Shaping a minibinder for a BLUF domain protein

The target is a BLUF domain-containing protein from Flavobacteriaceae, and the binder has 72 residues. All structures and outcomes here come from structure prediction, not from lab experiments.

Target sequence: MLKAICYISTIKSKTSQEDLDNLSYFVSSKNNELDITGILIIQQGHFFQIMEGVQTKVETIFDKIKKDSRHSGLIKLLETKIDYRIFEDYESGNFSVIKDFSNLKKLRIYFNWIKEANILEVDELITLTNTFLNYNQRL

Starting design: MSLYEKFSELFLEFRKAGKPKSPEDLLEYFKKKGLPFKVDGKFYDAKTGEEVKPDDPMYLFFFLLFELFKSR

Here is the predicted structure of the unmutated complex.
Amino acid sequence: MLKAICYISTIKSKTSQEDLDNLSYFVSSKNNELDITGILIIQQGHFFQIMEGVQTKVETIFDKIKKDSRHSGLIKLLETKIDYRIFEDYESGNFSVIKDFSNLKKLRIYFNWIKEANILEVDELITLTNTFLNYNQRL
Amino acid sequence: MSLYEKFSELFLEFRKAGKPKSPEDLLEYFKKKGLPFKVDGKFYDAKTGEEVKPDDPMYLFFFLLFELFKSR
Repeated sequence: MLKAICYISTIKSKTSQEDLDNLSYFVSSKNNELDITGILIIQQGHFFQIMEGVQTKVETIFDKIKKDSRHSGLIKLLETKIDYRIFEDYESGNFSVIKDFSNLKKLRIYFNWIKEANILEVDELITLTNTFLNYNQRL
Repeated sequence: MSLYEKFSELFLEFRKAGKPKSPEDLLEYFKKKGLPFKVDGKFYDAKTGEEVKPDDPMYLFFFLLFELFKSR
């Protein structure tokens, strides 16, 4: 059975760019090893992540994420059974860490393509993601 | 239960809630839950009526919850 989990959290203060780069590499490598697809967005002091995969693997990694000292204030925004992976075709199915504008633009293009495919179950995850991105762009 | 666990439950409850029938229903839903509500682009505390500023540590979570509920 496939499961998706979406969460947001607050990055601990004084986290260096080197710490974030090391985290990015570790997260993408570990999730790919476990056949977990999705994204991690790192923007303006927050982590926003969507994870999709086999239920037991997703649940196990999420339990480790809850205990990770690099962030706090974790809120689970969505946890649901899924029939399809949203990110199967995003970046060839590799788990993506997104920290810059060009990769955010690619994500928005991908979401538009998925919405044109009329897949009903993706609307909440796309809405969550776009809401987070729009919050970080407001002034 | 921690504040963050309460918000996690509220987001999961969002999937069960029906679409608000009007802006007034949306406002009443948030007031009933004791959540900050949005008027004219600003959030206000449900009990005091004072503005919740964007530098509030919880502001992002109020923003996400309100926008997701509104978008249904």

The binder sits on two of its helices. Helix 1 lies along the target's strand from Ile75 to Leu78, and its Arg15 forms a salt bridge with target Glu124. Helix 3 sets Leu60 and Leu64 against target Ile8 and Phe132. Each step swaps binder residues in the best design so far and is compared with that design.

Is Pro57 to Ser bad news for predicted binding?

Result: No, it is very good news, and the swap is kept. In helix 3, proline made no steady contact. Serine hydrogen-bonds to target Thr10 and the backbone of target Gly73, and its own backbone also bonds to Thr10. These bonds probably anchor the helix.

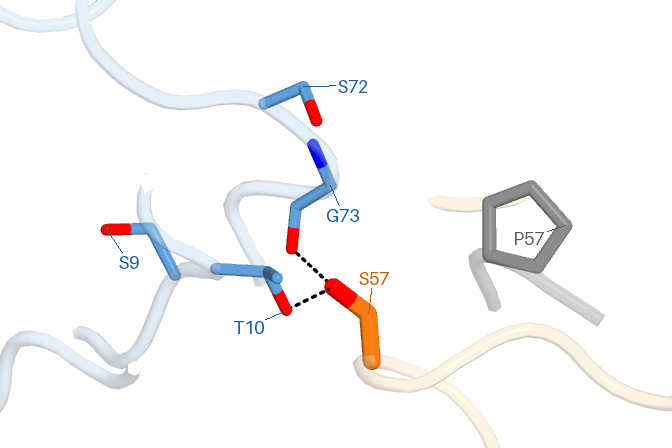
Pro57 to Ser near target Thr10 and Gly73, overlaid on the new pose, with the old side chain gray, the new orange and target residues blue. Dashes in these pictures mark polar contacts in a single prediction; only those that persist from model to model count as bonds in the text.

Are Tyr59 to Phe, Leu60 to Met and Leu68 to Met together predicted to be enhancing, neutral or detrimental?

Result: Detrimental. Position 59 still only grazes target Tyr135, Met60 keeps leucine's partners, and Met68 rests more fully on target Thr127 and Leu128. The contacts do not explain the loss.

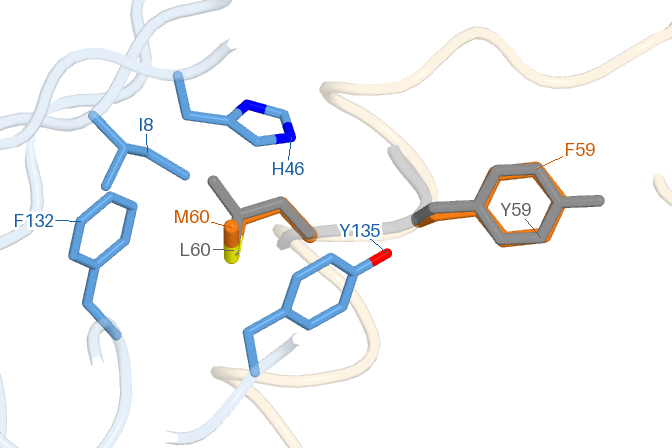
Leu60 to Met and Tyr59 to Phe, with target Ile8, His46, Phe132 and Tyr135.

Does Ser8 to Ala raise predicted binding?

Result: It doesn't; it lowers it sharply, leaving no reliable pose. Ser8, in helix 1, hydrogen-bonded to the backbone of target Lys76. Alanine lacks a hydroxyl, so losing that bond is the likely cause.

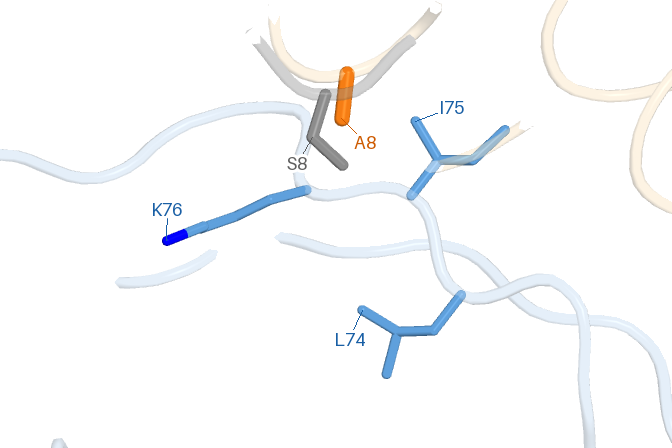
Ser8 to Ala on the earlier pose, beside target Ile75 and Lys76.

What is the predicted consequence of Phe63 to Tyr?

Result: Greatly reduced binding. The ring stays against target Thr131 and Tyr135 but leaves Asn134. Other contacts shift, and binder Ser57 loses its backbone bond to target Thr10, so the helix may sit less well in this design.

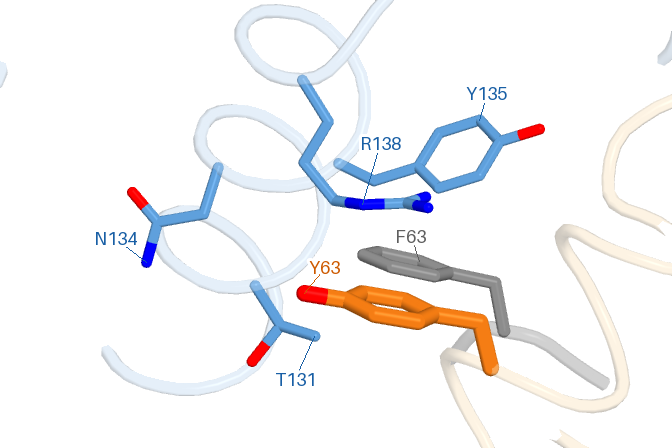
Phe63 to Tyr, with target Thr131, Asn134 and Tyr135.

Do Tyr4 to Phe, Phe11 to Tyr and Ser57 to Pro make a poorer predicted binder?

Result: Yes, far poorer, with no dependable placement. Tyr4 had touched target Gly73 and Ile75, and Phe11 target Leu77 and Leu128. Undoing step 1 is the natural suspect, though it is not isolated here.

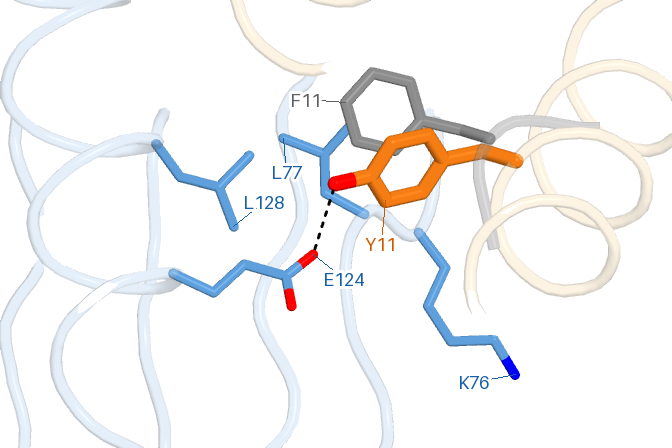
Phe11 to Tyr, with target Leu77 and Leu128.

Is Leu64 to Tyr bad news for modelled binding?

Result: Yes, very bad news. Tyrosine keeps leucine's contacts with target Ile8, Leu77, Thr131 and Phe132, and adds hydrogen bonds to the target backbone at Leu128 and Phe132. Extra contacts need not help: a large, polar-tipped ring may fit this greasy pocket poorly.

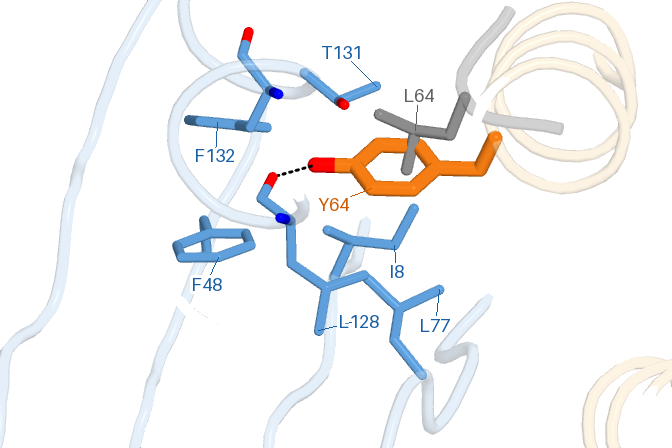
Leu64 to Tyr among target Ile8, Leu77, Leu128, Thr131 and Phe132.

How would the combined predicted effect of Leu12 to Val, Arg15 to His and Phe61 to Tyr be classed?

Result: Strongly detrimental, and the pose becomes uncertain. Leu12 had rested on target Leu77 and Leu78, and Phe61 on target Ile75. Shorter, mostly uncharged histidine is unlikely to replace arginine's salt bridge to target Glu124, but any of the swaps could contribute.

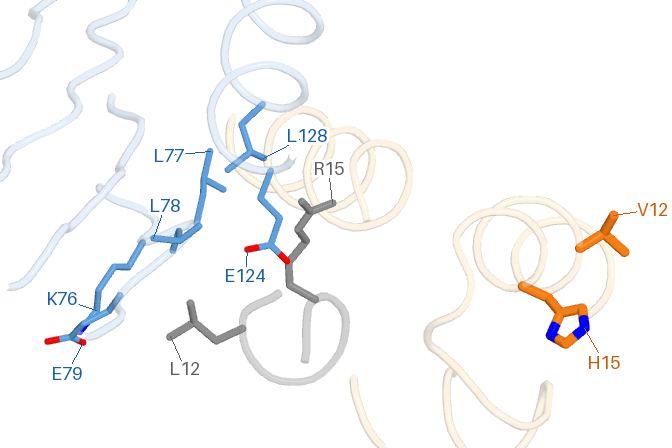
Arg15 to His and Leu12 to Val on the earlier pose, with target Leu77, Leu78 and Glu124.

Do Phe61 to Ile, Phe63 to Trp and Glu67 to Ser raise computed binding?

Result: They don't; it falls steeply, and no convincing pose emerges. These helix 3 residues had covered target Ile75, Thr131, Asn134 and Tyr135. Resizing all three may spoil the fit.

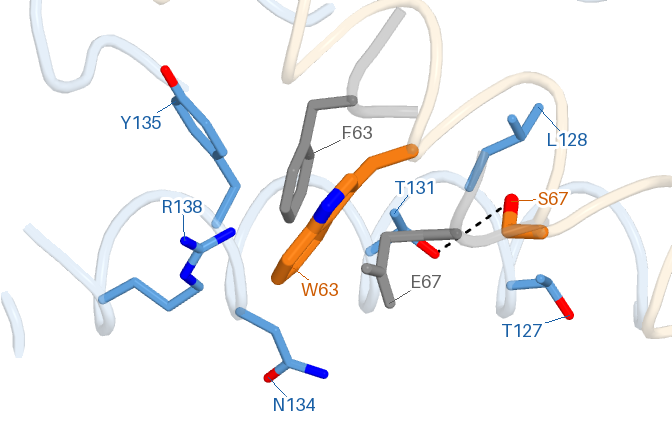
Phe63 to Trp and Glu67 to Ser, with target Thr131, Asn134 and Tyr135.

What is expected from Leu60 to Gln, Phe61 to Ser and Phe63 to Val?

Result: Much weaker predicted binding, without a settled pose. Leu60 had nestled among target Ile8, His46, Phe132 and Tyr135. Making it polar while removing two rings probably strips away too much hydrophobic surface.

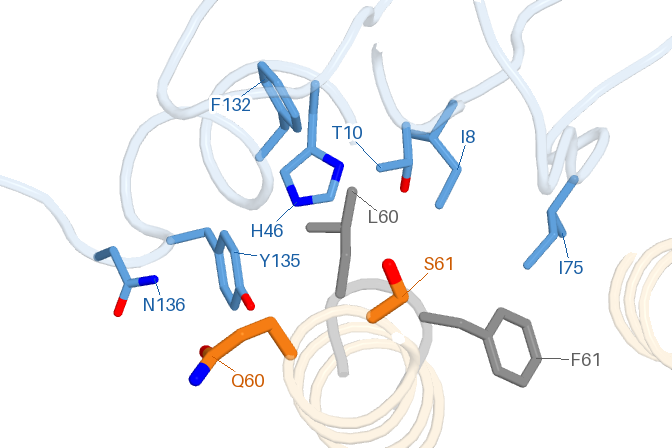
Phe61 to Ser and Leu60 to Gln on the earlier pose, with target Ile8, His46, Ile75 and Phe132.

Is the variant with Tyr4 to Glu, Phe7 to Met and Phe63 to Trp a poorer binder in the model?

Result: Yes, much poorer. Met7 and Trp63 keep their predecessors' partners, but Glu4 only brushes target Leu74 and Ile75. Trading a ring for a charge beside those greasy residues may account for part of the drop.

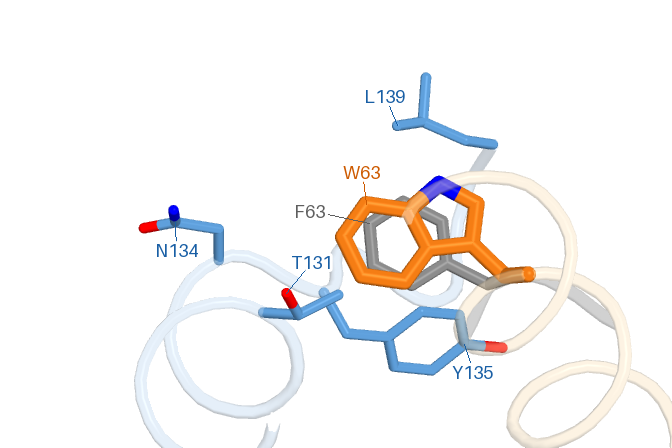
Phe63 to Trp, with target Thr131, Asn134 and Tyr135.

Are Tyr4 to Met, Phe7 to Ile and Leu12 to Ile bad news for predicted affinity?

Result: Yes, very bad, and the model cannot place the binder with confidence. Both rings on target Ile75 go, and Leu12, beside target Leu77, changes shape. Being hydrophobic may not be enough here.

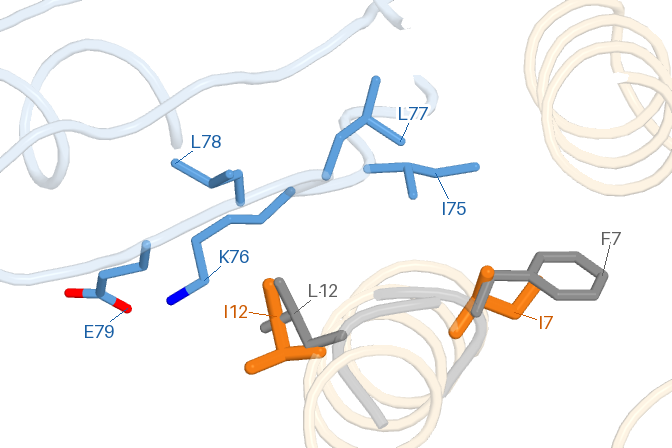
Leu12 to Ile and Phe7 to Ile along target Ile75 to Leu78.

Are Phe11 to Tyr, Arg15 to Phe and Leu64 to Ala computed to be enhancing, neutral or detrimental?

Result: Strongly detrimental, with no trustworthy pose. Phenylalanine cannot form the salt bridge to target Glu124, and alanine would leave a gap beside target Ile8 and Phe132. Either loss could matter.

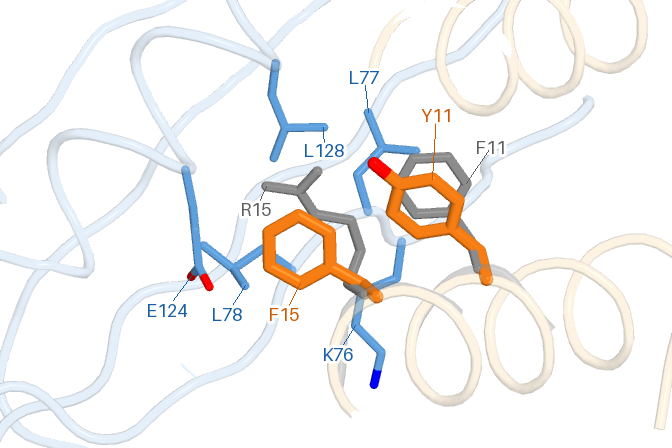
Phe11 to Tyr and Arg15 to Phe, with target Leu77, Glu124 and Leu128.

Do Ser57 to Leu, Leu60 to Phe and Glu67 to Leu raise modelled binding?

Result: They don't; they lower it greatly and leave the pose in doubt. Leucine lacks the hydroxyl serine offered near target Thr10 and Gly73, while Phe60 may crowd target His46 and Phe132.

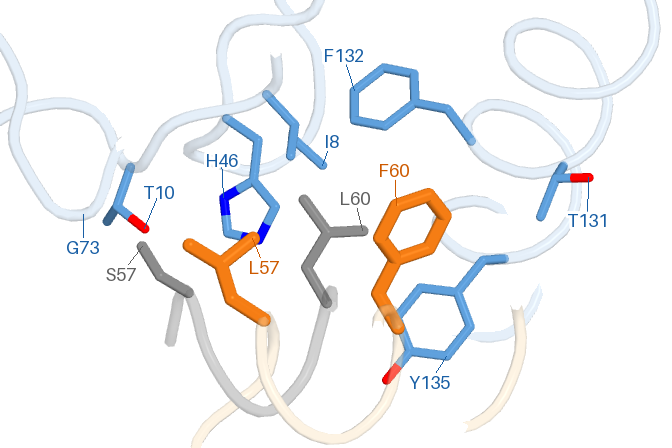
Ser57 to Leu and Leu60 to Phe, with target Thr10, His46, Gly73 and Phe132.

What do Phe7 to Tyr, Asp56 to Tyr and Leu64 to Asn do to predicted binding?

Result: They reduce it greatly, and no firm pose is found. Asp56 had only grazed target Thr10 and His46. Polar Asn64 in a hydrophobic pocket is a plausible cause, though either new tyrosine could share the blame.

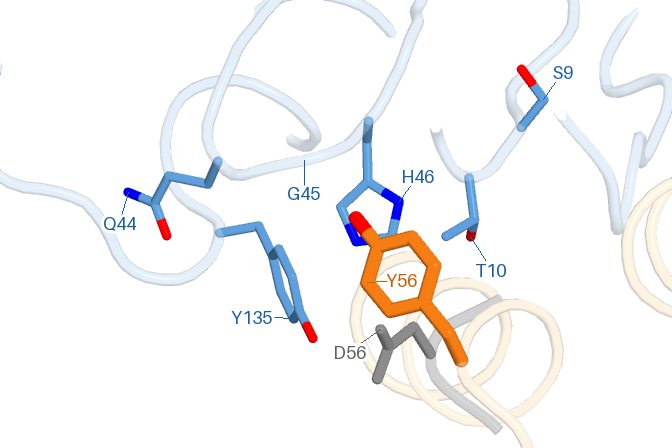
Asp56 to Tyr on the earlier pose, with target Thr10 and His46.

Do Phe11 to Tyr, Leu12 to Ile and Tyr59 to His give a poorer predicted binder?

Result: No, a better one, and all three are kept. Tyr11 still lies on target Leu77 and Leu128, Ile12 adds target Lys76 to its partners, and His59 remains marginal. Binder Leu64 loses touch with target Phe132. Closer packing along the strand may help, but no swap can be credited alone. Tyr11 and Ile12 both appeared in losing sets, which evidently need not condemn each member.

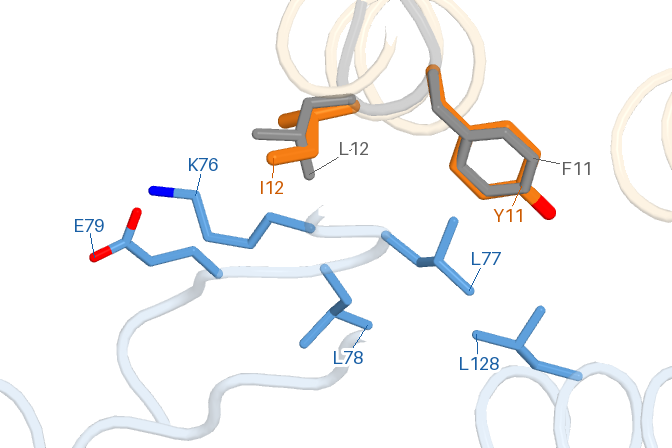
Leu12 to Ile and Phe11 to Tyr, with target Lys76, Leu77 and Leu128.

Are Lys6 to Arg, Ser8 to Ala and Phe63 to Tyr bad news for computed binding?

Result: Yes, bad news. Position 6 makes no steady contact either way, and Tyr63 trades its contact with target Asn134 for a hydrogen bond to the backbone of target Thr131. Ala8 still touches target Lys76 but cannot make serine's bond, a likely cost given step 3.

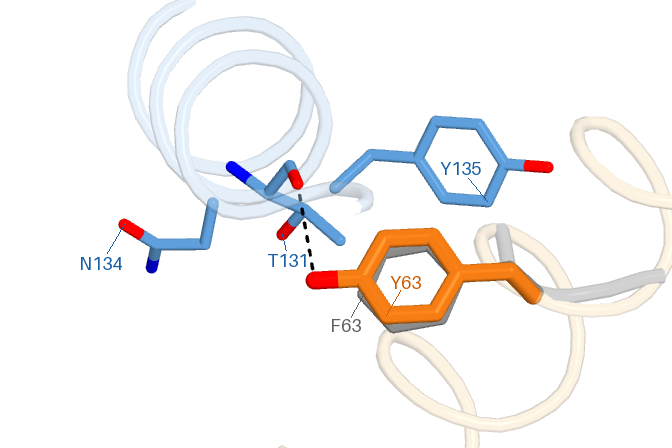
Phe63 to Tyr, with target Thr131, Asn134 and Tyr135.

Are Tyr29 to Lys, Asp56 to Pro and Phe63 to Tyr predicted to be enhancing, neutral or detrimental?

Result: Enhancing, and all three are kept. Position 29, in helix 2, has no steady target contact. Pro56 rests on target Thr10 as aspartate did, and Tyr63 again bonds to the target backbone at Thr131, now with binder Ser8 intact. That bond was absent in step 4, so tyrosine's value may depend on its surroundings, though its share of this gain is unknown.

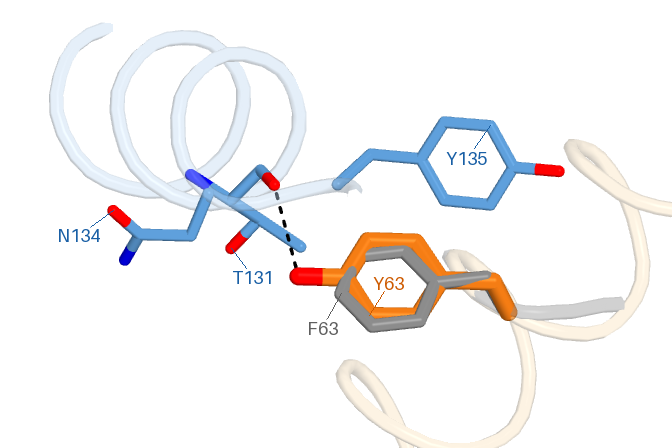
Phe63 to Tyr beside target Thr131, Asn134 and Tyr135.

This design is the best overall, with a confidently modelled interface and far better predicted binding than the start. It carries Tyr11, Ile12, Lys29, Pro56, Ser57, His59 and Tyr63.

Final design: MSLYEKFSELYIEFRKAGKPKSPEDLLEKFKKKGLPFKVDGKFYDAKTGEEVKPDPSMHLFFYLLFELFKSR

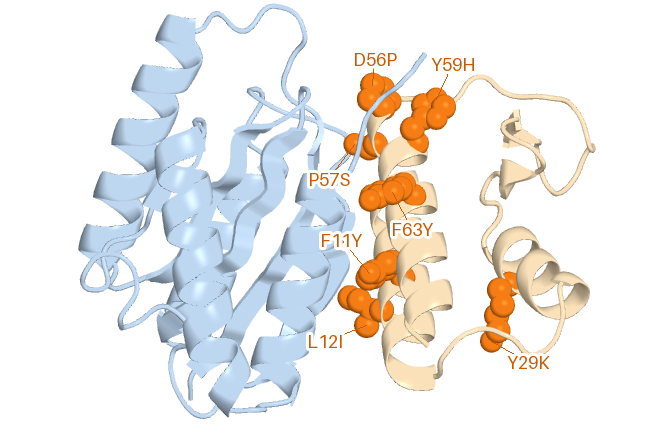
The final complex, with the target pale blue, the binder pale orange and side chains that differ from the start as orange spheres.

What does this target want from a binder?

The predictions favor two small polar anchors: Ser8 for the target backbone at Lys76, and Ser57 for target Thr10 and Gly73. They also favor leucines at 60 and 64 against the hydrophobic patch around target Ile8. Grouped swaps suggest, less firmly, keeping rings at 4, 7 and 61 over target Ile75, Tyr11 and Ile12 near target Leu77, and Arg15 for target Glu124, which binder Arg72 also reaches in the final model. Position 63 suits phenylalanine or, in the right setting, tyrosine.

The predictions argue against removing either serine, putting tyrosine at 64 and, more tentatively, making either central leucine polar.